# Designing a minibinder against TnpV

The target is the TnpV protein of Fusobacterium necrophorum, or possibly one domain of it. Its site is mostly helical, with hydrophobic side chains flanked by charged ones. Every outcome here is a prediction drawn from modeled complexes of target and binder, and neither structures nor binding are measured.

Target sequence: MSKEIREEDIVDFDQALEEYKKNQTEETRMRMLGEMAEEMENSVGYWGRMRMKYLEDTNQELYEELLLSWGGMYEHLEEIEKQIETFYEIEKPKMMKVWGLTESLKQQNPAEYKGLENNLASSMREIVIRQFIEQ

Starting binder, 91 residues: MTEEEEERLEELHEELMEQIDEKIEAADSDDEEVELSVRDEDGELHEADITVRDLKRMRTLNDIFAGGPFSPASLFKGLLNYFLWRHGRRQ

Backbone model:
Amino acid sequence: MSKEIREEDIVDFDQALEEYKKNQTEETRMRMLGEMAEEMENSVGYWGRMRMKYLEDTNQELYEELLLSWGGMYEHLEEIEKQIETFYEIEKPKMMKVWGLTESLKQQNPAEYKGLENNLASSMREIVIRQFIEQ
Amino acid sequence: MTEEEEERLEELHEELMEQIDEKIEAADSDDEEVELSVRDEDGELHEADITVRDLKRMRTLNDIFAGGPFSPASLFKGLLNYFLWRHGRRQ
């Protein structure tokens, strides 16, 4: 269950920072990283969390470096989310035209329109994952 | 990064830490909100209300990493990113 950003979450992070400051061990370091990651996950959207997961799974060194740069991970995820938003804005209308998702089809055969719409969404998601998330 | 850019960031770092320290010293409680003004390397001023508790966190982050491999320029960039992350997105 993900935590909301609240004063209670801030206290947990502050506690982890103080423990690390007092005694810089791998345990306190990992606790600090865990709290940073939790706050970051609560600060970003769906794509940002997916990018974080990918980094954690495939490039732990970069994942930790970005988290330890405090807001550097946030900047990284914001850029990716912006790139994805731009991709949808530009490419979705083009793909709809190619796939025949027109107002005429929607009115003439709403069931077929819905099916194609779902397939387009799935195809665009796969492109986004490959091009932006799994970099 | 040029040497001139690095020196500018170091100056900005010093100015930021002086402001943080002054406002922490002047504050009556951690829950008090104060305005923090951070000038970036392009000269743009970023202002937001921040709790004294958050100022103390920024001070703690600086202290933890100042003794490590980070230059003052890198510390400033990190503190600026933190500030913008936590407060620059307020609506």

The binder meets the target with its second and third helices. Each mutant alters the parent sequence, meaning the best binder so far.

## 1. D63E + F70Q + G78M

Binder Asp63 forms a salt bridge with target Lys21, Phe70 has no steady partner, and Gly78 grazes target Ser69, Trp70 and Gly71. Do these mutations improve binding?

Yes, the prediction improves, and this becomes the parent sequence. Glu63 keeps the bridge, Gln70 stays free, and Met78 packs against target Trp70. That packing may help, though no mutation is tested alone.

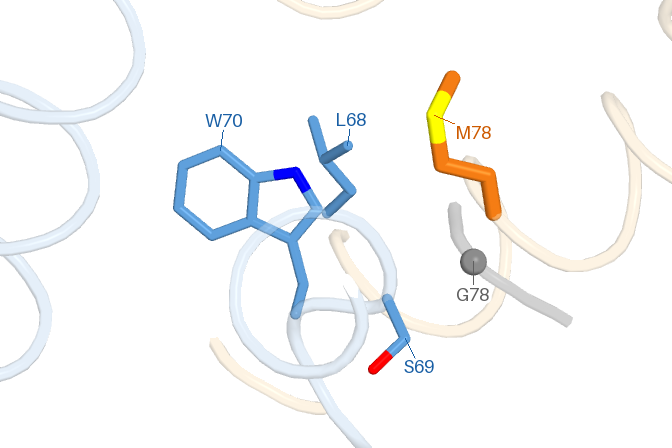
G78M beside target Leu68, Ser69 and Trp70, with the old side chain gray, the new one orange and target residues blue. In every panel, a dashed line is a polar contact in that particular model; only those that persist from model to model count as bonds in the text.

## 2. M58F + P69E + N81A

Binder Met58 and loop residue Pro69 make no lasting contact, while Asn81 rests on target Gly71. Is this mutant better, worse or the same?

Better, as modeled, and all three mutations carry forward. Ala81 now lies against target Trp70, so a small side chain may fit well here. Phe58 and Glu69 find no partner, leaving their roles unexplained.

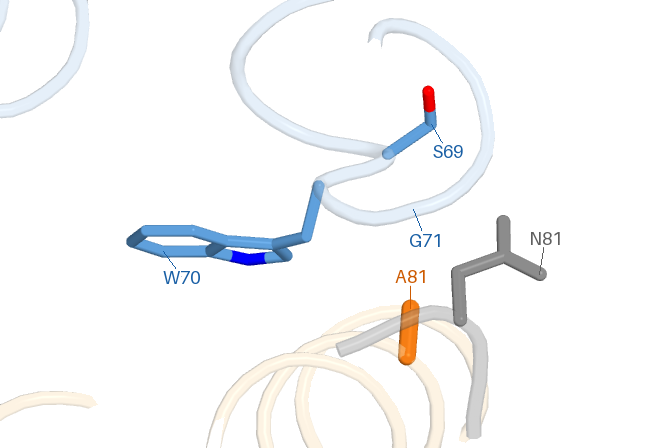
N81A beside target Ser69, Trp70 and Gly71.

## 3. L61F + E63Q + A81R

Binder Leu61 touches target Leu17, Glu63 pairs with target Lys21, and Ala81 meets target Trp70. Suppose mutant and parent sequence bind about equally: true or false?

False; predicted binding is worse. Phe61 turns to target Trp70, which binder Trp85 loses, and Gln63 only hydrogen-bonds to target Lys21. Arg81 gains a salt bridge with target Glu75, apparently too little to offset the losses.

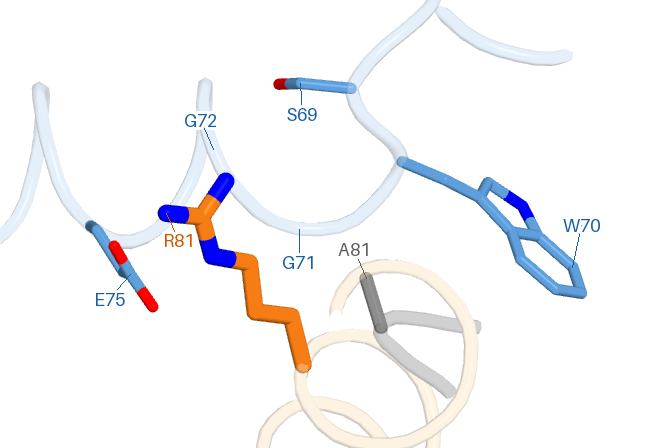
A81R beside target Trp70, Gly71 and Glu75.

## 4. M78G + Y82F

In the binder's third helix, Met78 now only brushes target Leu68 and Trp70, while Tyr82 packs on that tryptophan. Does this pair tighten binding?

No, it is predicted to weaken it. The binder shifts, with Gly78 skimming the target and Phe82 reaching target Trp70 and Tyr74. Binder Arg57 and Phe58 gain contacts, but Trp85 leaves target Met40 and Trp70. The missing tyrosine hydroxyl may matter, though the contacts do not show how.

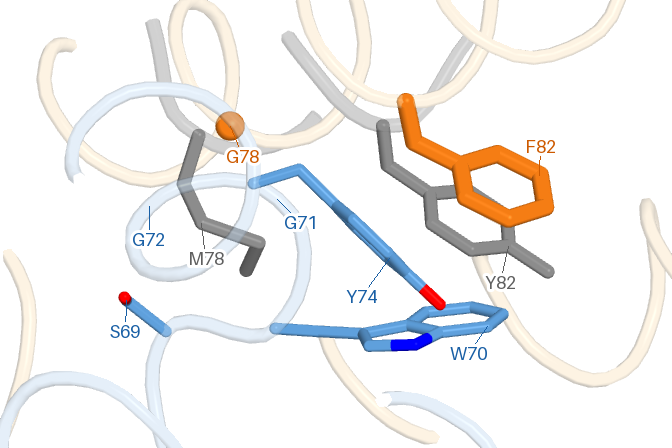
Y82F and M78G near target Trp70, Gly71 and Tyr74, with the old binder laid onto the new pose.

## 5. L61V + M78L

Binder Leu61 rests on target Leu17, and Met78 lightly touches target Leu68 and Trp70. Better, worse or unchanged?

Far worse in the prediction, with no reliable placement of the binder. Valine is shorter than leucine and less suited to a helix, which could undermine position 61, but Leu78 may share the blame.

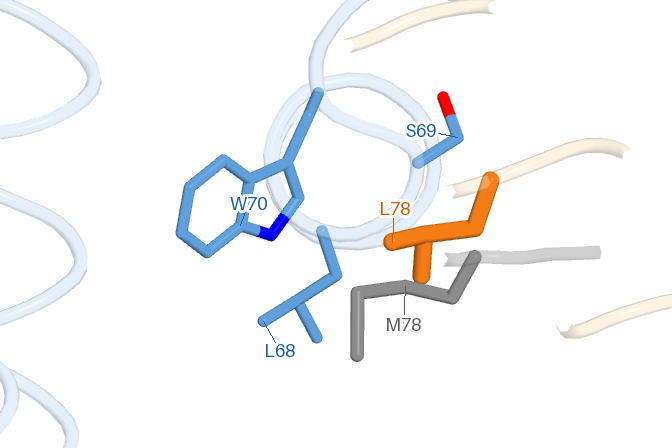
M78L beside target Leu68, Ser69 and Trp70.

## 6. E63D + R86G

Binder Glu63 pairs with target Lys21, while Arg86 packs on target Ile5 and pairs with target Glu39. True or false: binding stays about equal?

False; computed binding is far worse, and the binder moves. Asp63 retains its salt bridge, but Gly86 holds nothing. Losing the arginine's contacts and putting flexible glycine in a helix are plausible costs.

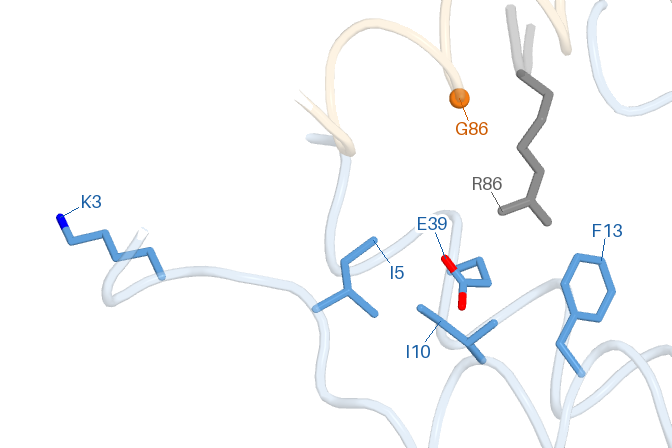
R86G near target Ile5, Phe13 and Glu39.

## 7. L61F + M78G + R89Q

Binder Leu61 contacts target Leu17, Met78 grazes target Leu68 and Trp70, and Arg89 has no regular partner. Does this combination hold the target better?

Yes, in the model, and it becomes the parent sequence. The binder resettles with Phe61 against target Leu17, Met36, Leu68 and Trp70. Gly78 forms a backbone hydrogen bond with target Gly71, while Gln89 stays free. Binder Arg57 and Phe58 reach target Trp70 as Trp85 leaves it, and Arg57 replaces Arg86 at target Glu39.

L61F and M78G each appeared in a losing mutant. Perhaps they work together, the glycine allowing a close approach that seats the ring.

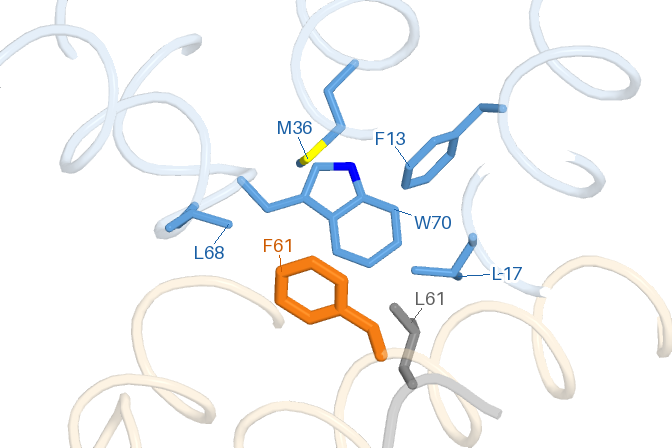
L61F among target Leu17, Met36, Leu68 and Trp70.

## 8. L79F + G88R

Binder Leu79 lies against target Trp70, and Gly88 makes no steady contact. Is the mutant stronger, weaker or the same?

Stronger, by prediction, and both mutations stay. Phe79 hardly touches the tryptophan, but Arg88 forms a salt bridge with target Glu78, despite the like charge of target Lys82 nearby. Binder Arg53 also engages target Ile10 and Asp14, and Arg57 hydrogen-bonds to that isoleucine's backbone. These added links may explain the gain.

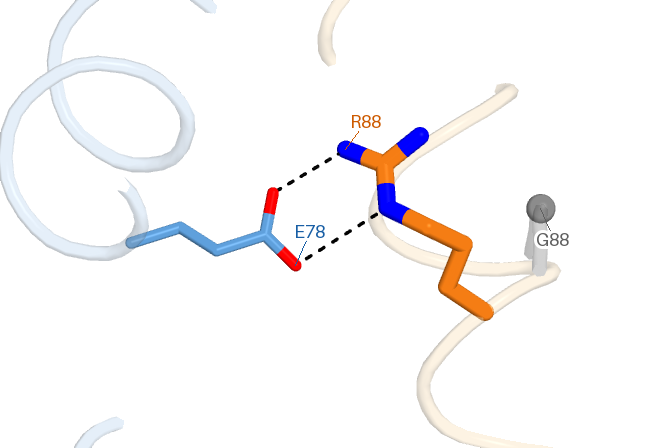
G88R beside target Glu78, with the old binder laid onto the new pose.

## 9. F65L + Q70D + G78W

Binder Phe65 packs on target Tyr20, Met32 and Leu68, while Gln70 and Gly78 hydrogen-bond to the backbone of target Leu68 and Gly71, respectively. Is it true that binding stays level?

No, modeled binding is far worse. Leu65 and Asp70 lose touch, Trp78 sits on target Ser69 without the backbone bond, and binder Glu69 loses a salt bridge to target Arg29. Leucine probably reaches too little, and tryptophan may obstruct the close approach.

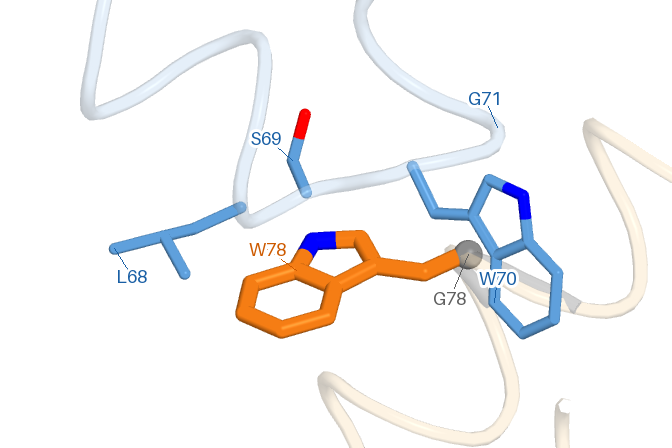
G78W beside target Ser69, Trp70 and Gly71.

## 10. F61Y + E69M + W85F

Binder Phe61 now contacts target Met36, Leu68 and Trp70, Glu69 pairs with target Arg29, and Trp85 covers target Ser43, Tyr74 and Glu78. Do these mutations improve binding?

No, the prediction worsens. Tyr61 hydrogen-bonds to the backbone of target Leu68 but leaves target Met36. Met69 cannot form the salt bridge, and the smaller Phe85 misses target Ser43. Any of these losses could be responsible.

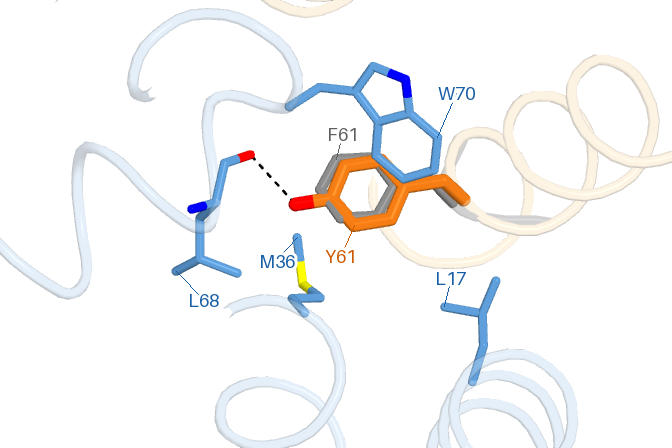
F61Y among target Leu17, Met36, Leu68 and Trp70.

## 11. F58Y + Q70F + Y82F

Binder Phe58 and Tyr82 both touch target Trp70, Tyr82 also meets target Tyr74, and Gln70 bonds to the backbone of target Leu68. Better, worse or the same?

Worse, as computed. Tyr58 and Phe82 keep the same partners, while Phe70 trades the hydrogen bond for packing on that leucine, a possible cost. Both mutants carrying Y82F fare worse, though neither isolates it.

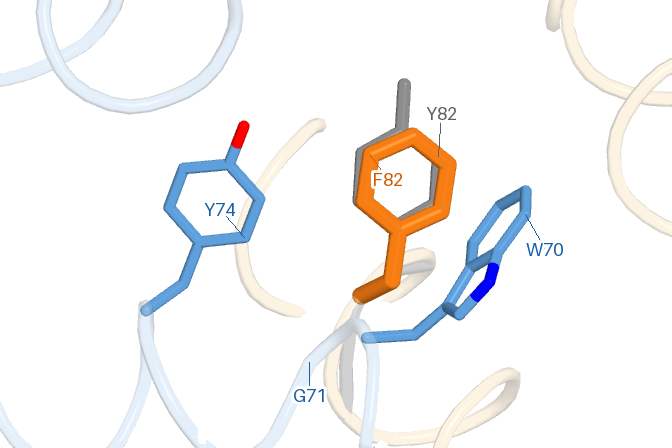
Y82F beside target Trp70, Gly71 and Tyr74.

## 12. F61W + F65Y + R88M

Binder Phe61 and Phe65 cover the target's hydrophobic patch around Leu68, and Arg88 pairs with target Glu78. True or false: mutant and parent sequence bind about equally?

True, as predicted, and the parent sequence stays. Trp61 adds target Leu17 and Met32, Tyr65 retains only target Leu68, and Met88 gives up the salt bridge. Binder Glu69 loses its bridge too. The larger ring at 61 may compensate for these losses.

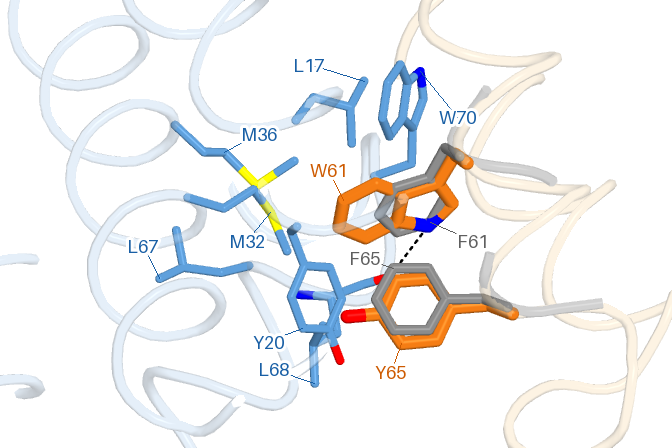
F61W and F65Y among target Leu17, Tyr20, Met32, Met36, Leu68 and Trp70.

## 13. D54F + F61I + I64N

Binder Asp54 has no steady partner, Phe61 occupies the hydrophobic patch, and Ile64 rests on target Leu17, Tyr20 and Lys21. Does this mutant stick better?

No, predicted binding is far worse, and the model cannot settle on a pose. Removing the ring at 61 while making position 64 polar plausibly weakens the hydrophobic center.

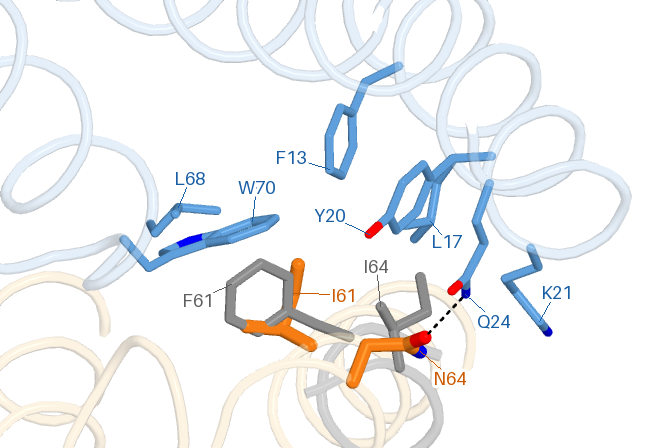
F61I and I64N near target Leu17, Tyr20, Lys21, Leu68 and Trp70.

## 14. D54M + F58I + Q89F

Binder Asp54 is unpaired, Phe58 leans on target Trp70, and Gln89 skims target Glu78. Does binding rise, fall or hold?

It falls sharply in the model. Ile58 still meets the tryptophan, Met54 brushes it, and Phe89 finds no partner. Binder Arg53 loses target Ile10 and Asp14. Branched isoleucine may support the interface less well than a flat ring.

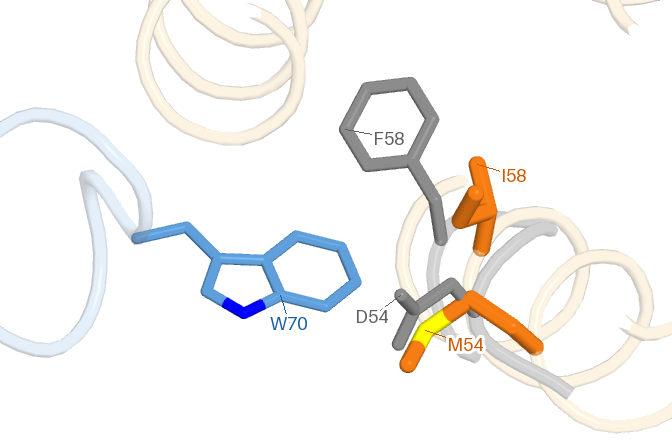
F58I and D54M beside target Trp70.

## 15. F58I + I64Y + Q70V

Binder Phe58 contacts target Trp70, Ile64 contacts target Leu17, Tyr20 and Lys21, and Gln70 bonds to the target's backbone. Someone claims binding is about unchanged: true or false?

False; it is predicted to be far worse. Ile58 keeps its partner, but Tyr64 exchanges target Leu17 for Gln24, and Val70 cannot supply the side-chain hydrogen bond. Binder Glu63 loses target Lys21, perhaps displaced by the bulky tyrosine. F58I is again suspect, without being isolated.

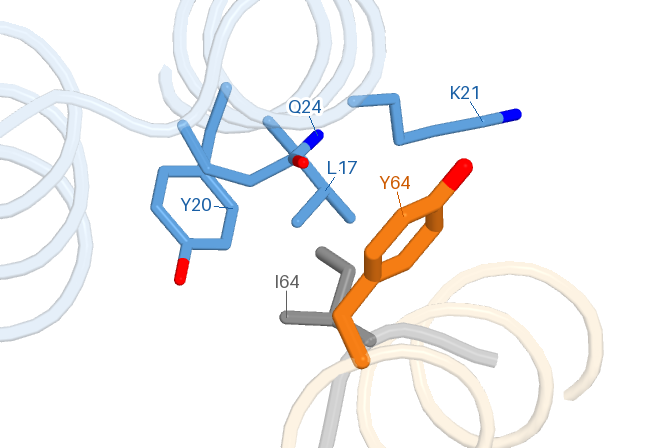
I64Y beside target Leu17, Tyr20, Lys21 and Gln24.

## 16. R57F + F61L + E63R

Binder Arg57 pairs with target Asp14 and Glu39, Phe61 sits in the hydrophobic patch, and Glu63 pairs with target Lys21. Do these mutations strengthen binding?

No, the prediction is far worse and yields no trustworthy pose. Phenylalanine cannot replace the arginine's salt bridges, leucine offers less surface, and Arg63 would likely repel target Lys21.

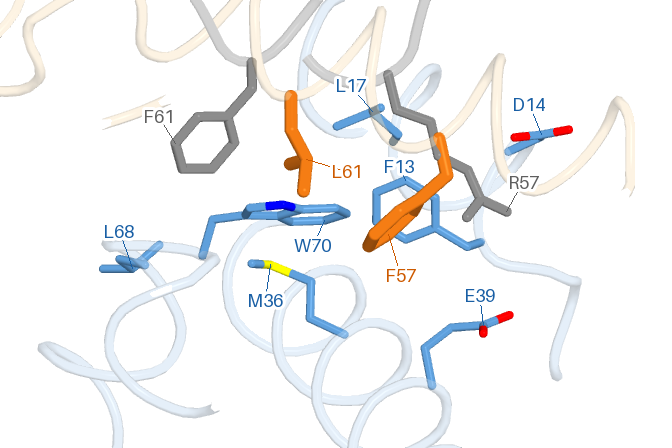
R57F and F61L near target Phe13, Asp14, Met36, Glu39, Leu68 and Trp70.

## What does this target want?

The best design is mutant 8, which has a confidently modeled interface and is predicted to bind far better than the starting binder.

Final sequence: MTEEEEERLEELHEELMEQIDEKIEAADSDDEEVELSVRDEDGELHEADITVRDLKRFRTFNEIFAGGEQSPASLFKGFLAYFLWRHRQRQ

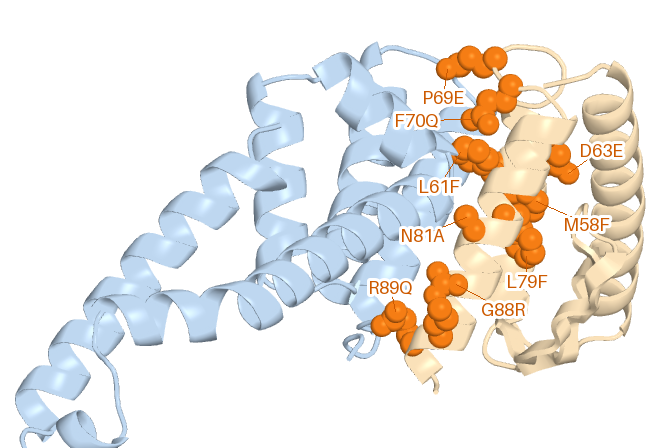
The final complex, with the target pale blue, the binder pale orange and side chains that differ from the start as orange spheres.

Because mutations come in groups, these preferences are inferences. The predictions favor a hydrophobic center against target Leu17, Tyr20, Met32, Met36, Leu68 and Trp70. On the binder, that means phenylalanine or possibly tryptophan at 61, phenylalanine at 58 and 65, and isoleucine at 64. Along the third helix, they favor glycine at 78 alongside Phe61, a small Ala81, and Tyr82 and Trp85 against target Tyr74.

Around this center, they favor complementary charges: binder Arg53 and Arg57 at target Asp14, Arg57 also at target Glu39, Glu63 at target Lys21, Glu69 at target Arg29, and Arg88 at target Glu78. Binder Gln70 adds a hydrogen bond to the target's backbone.

The predictions argue against trading the central rings for smaller aliphatic side chains, placing polar or bulky residues at 64, crowding position 78, putting glycine at 86, and removing or reversing the charges at 57 and 63.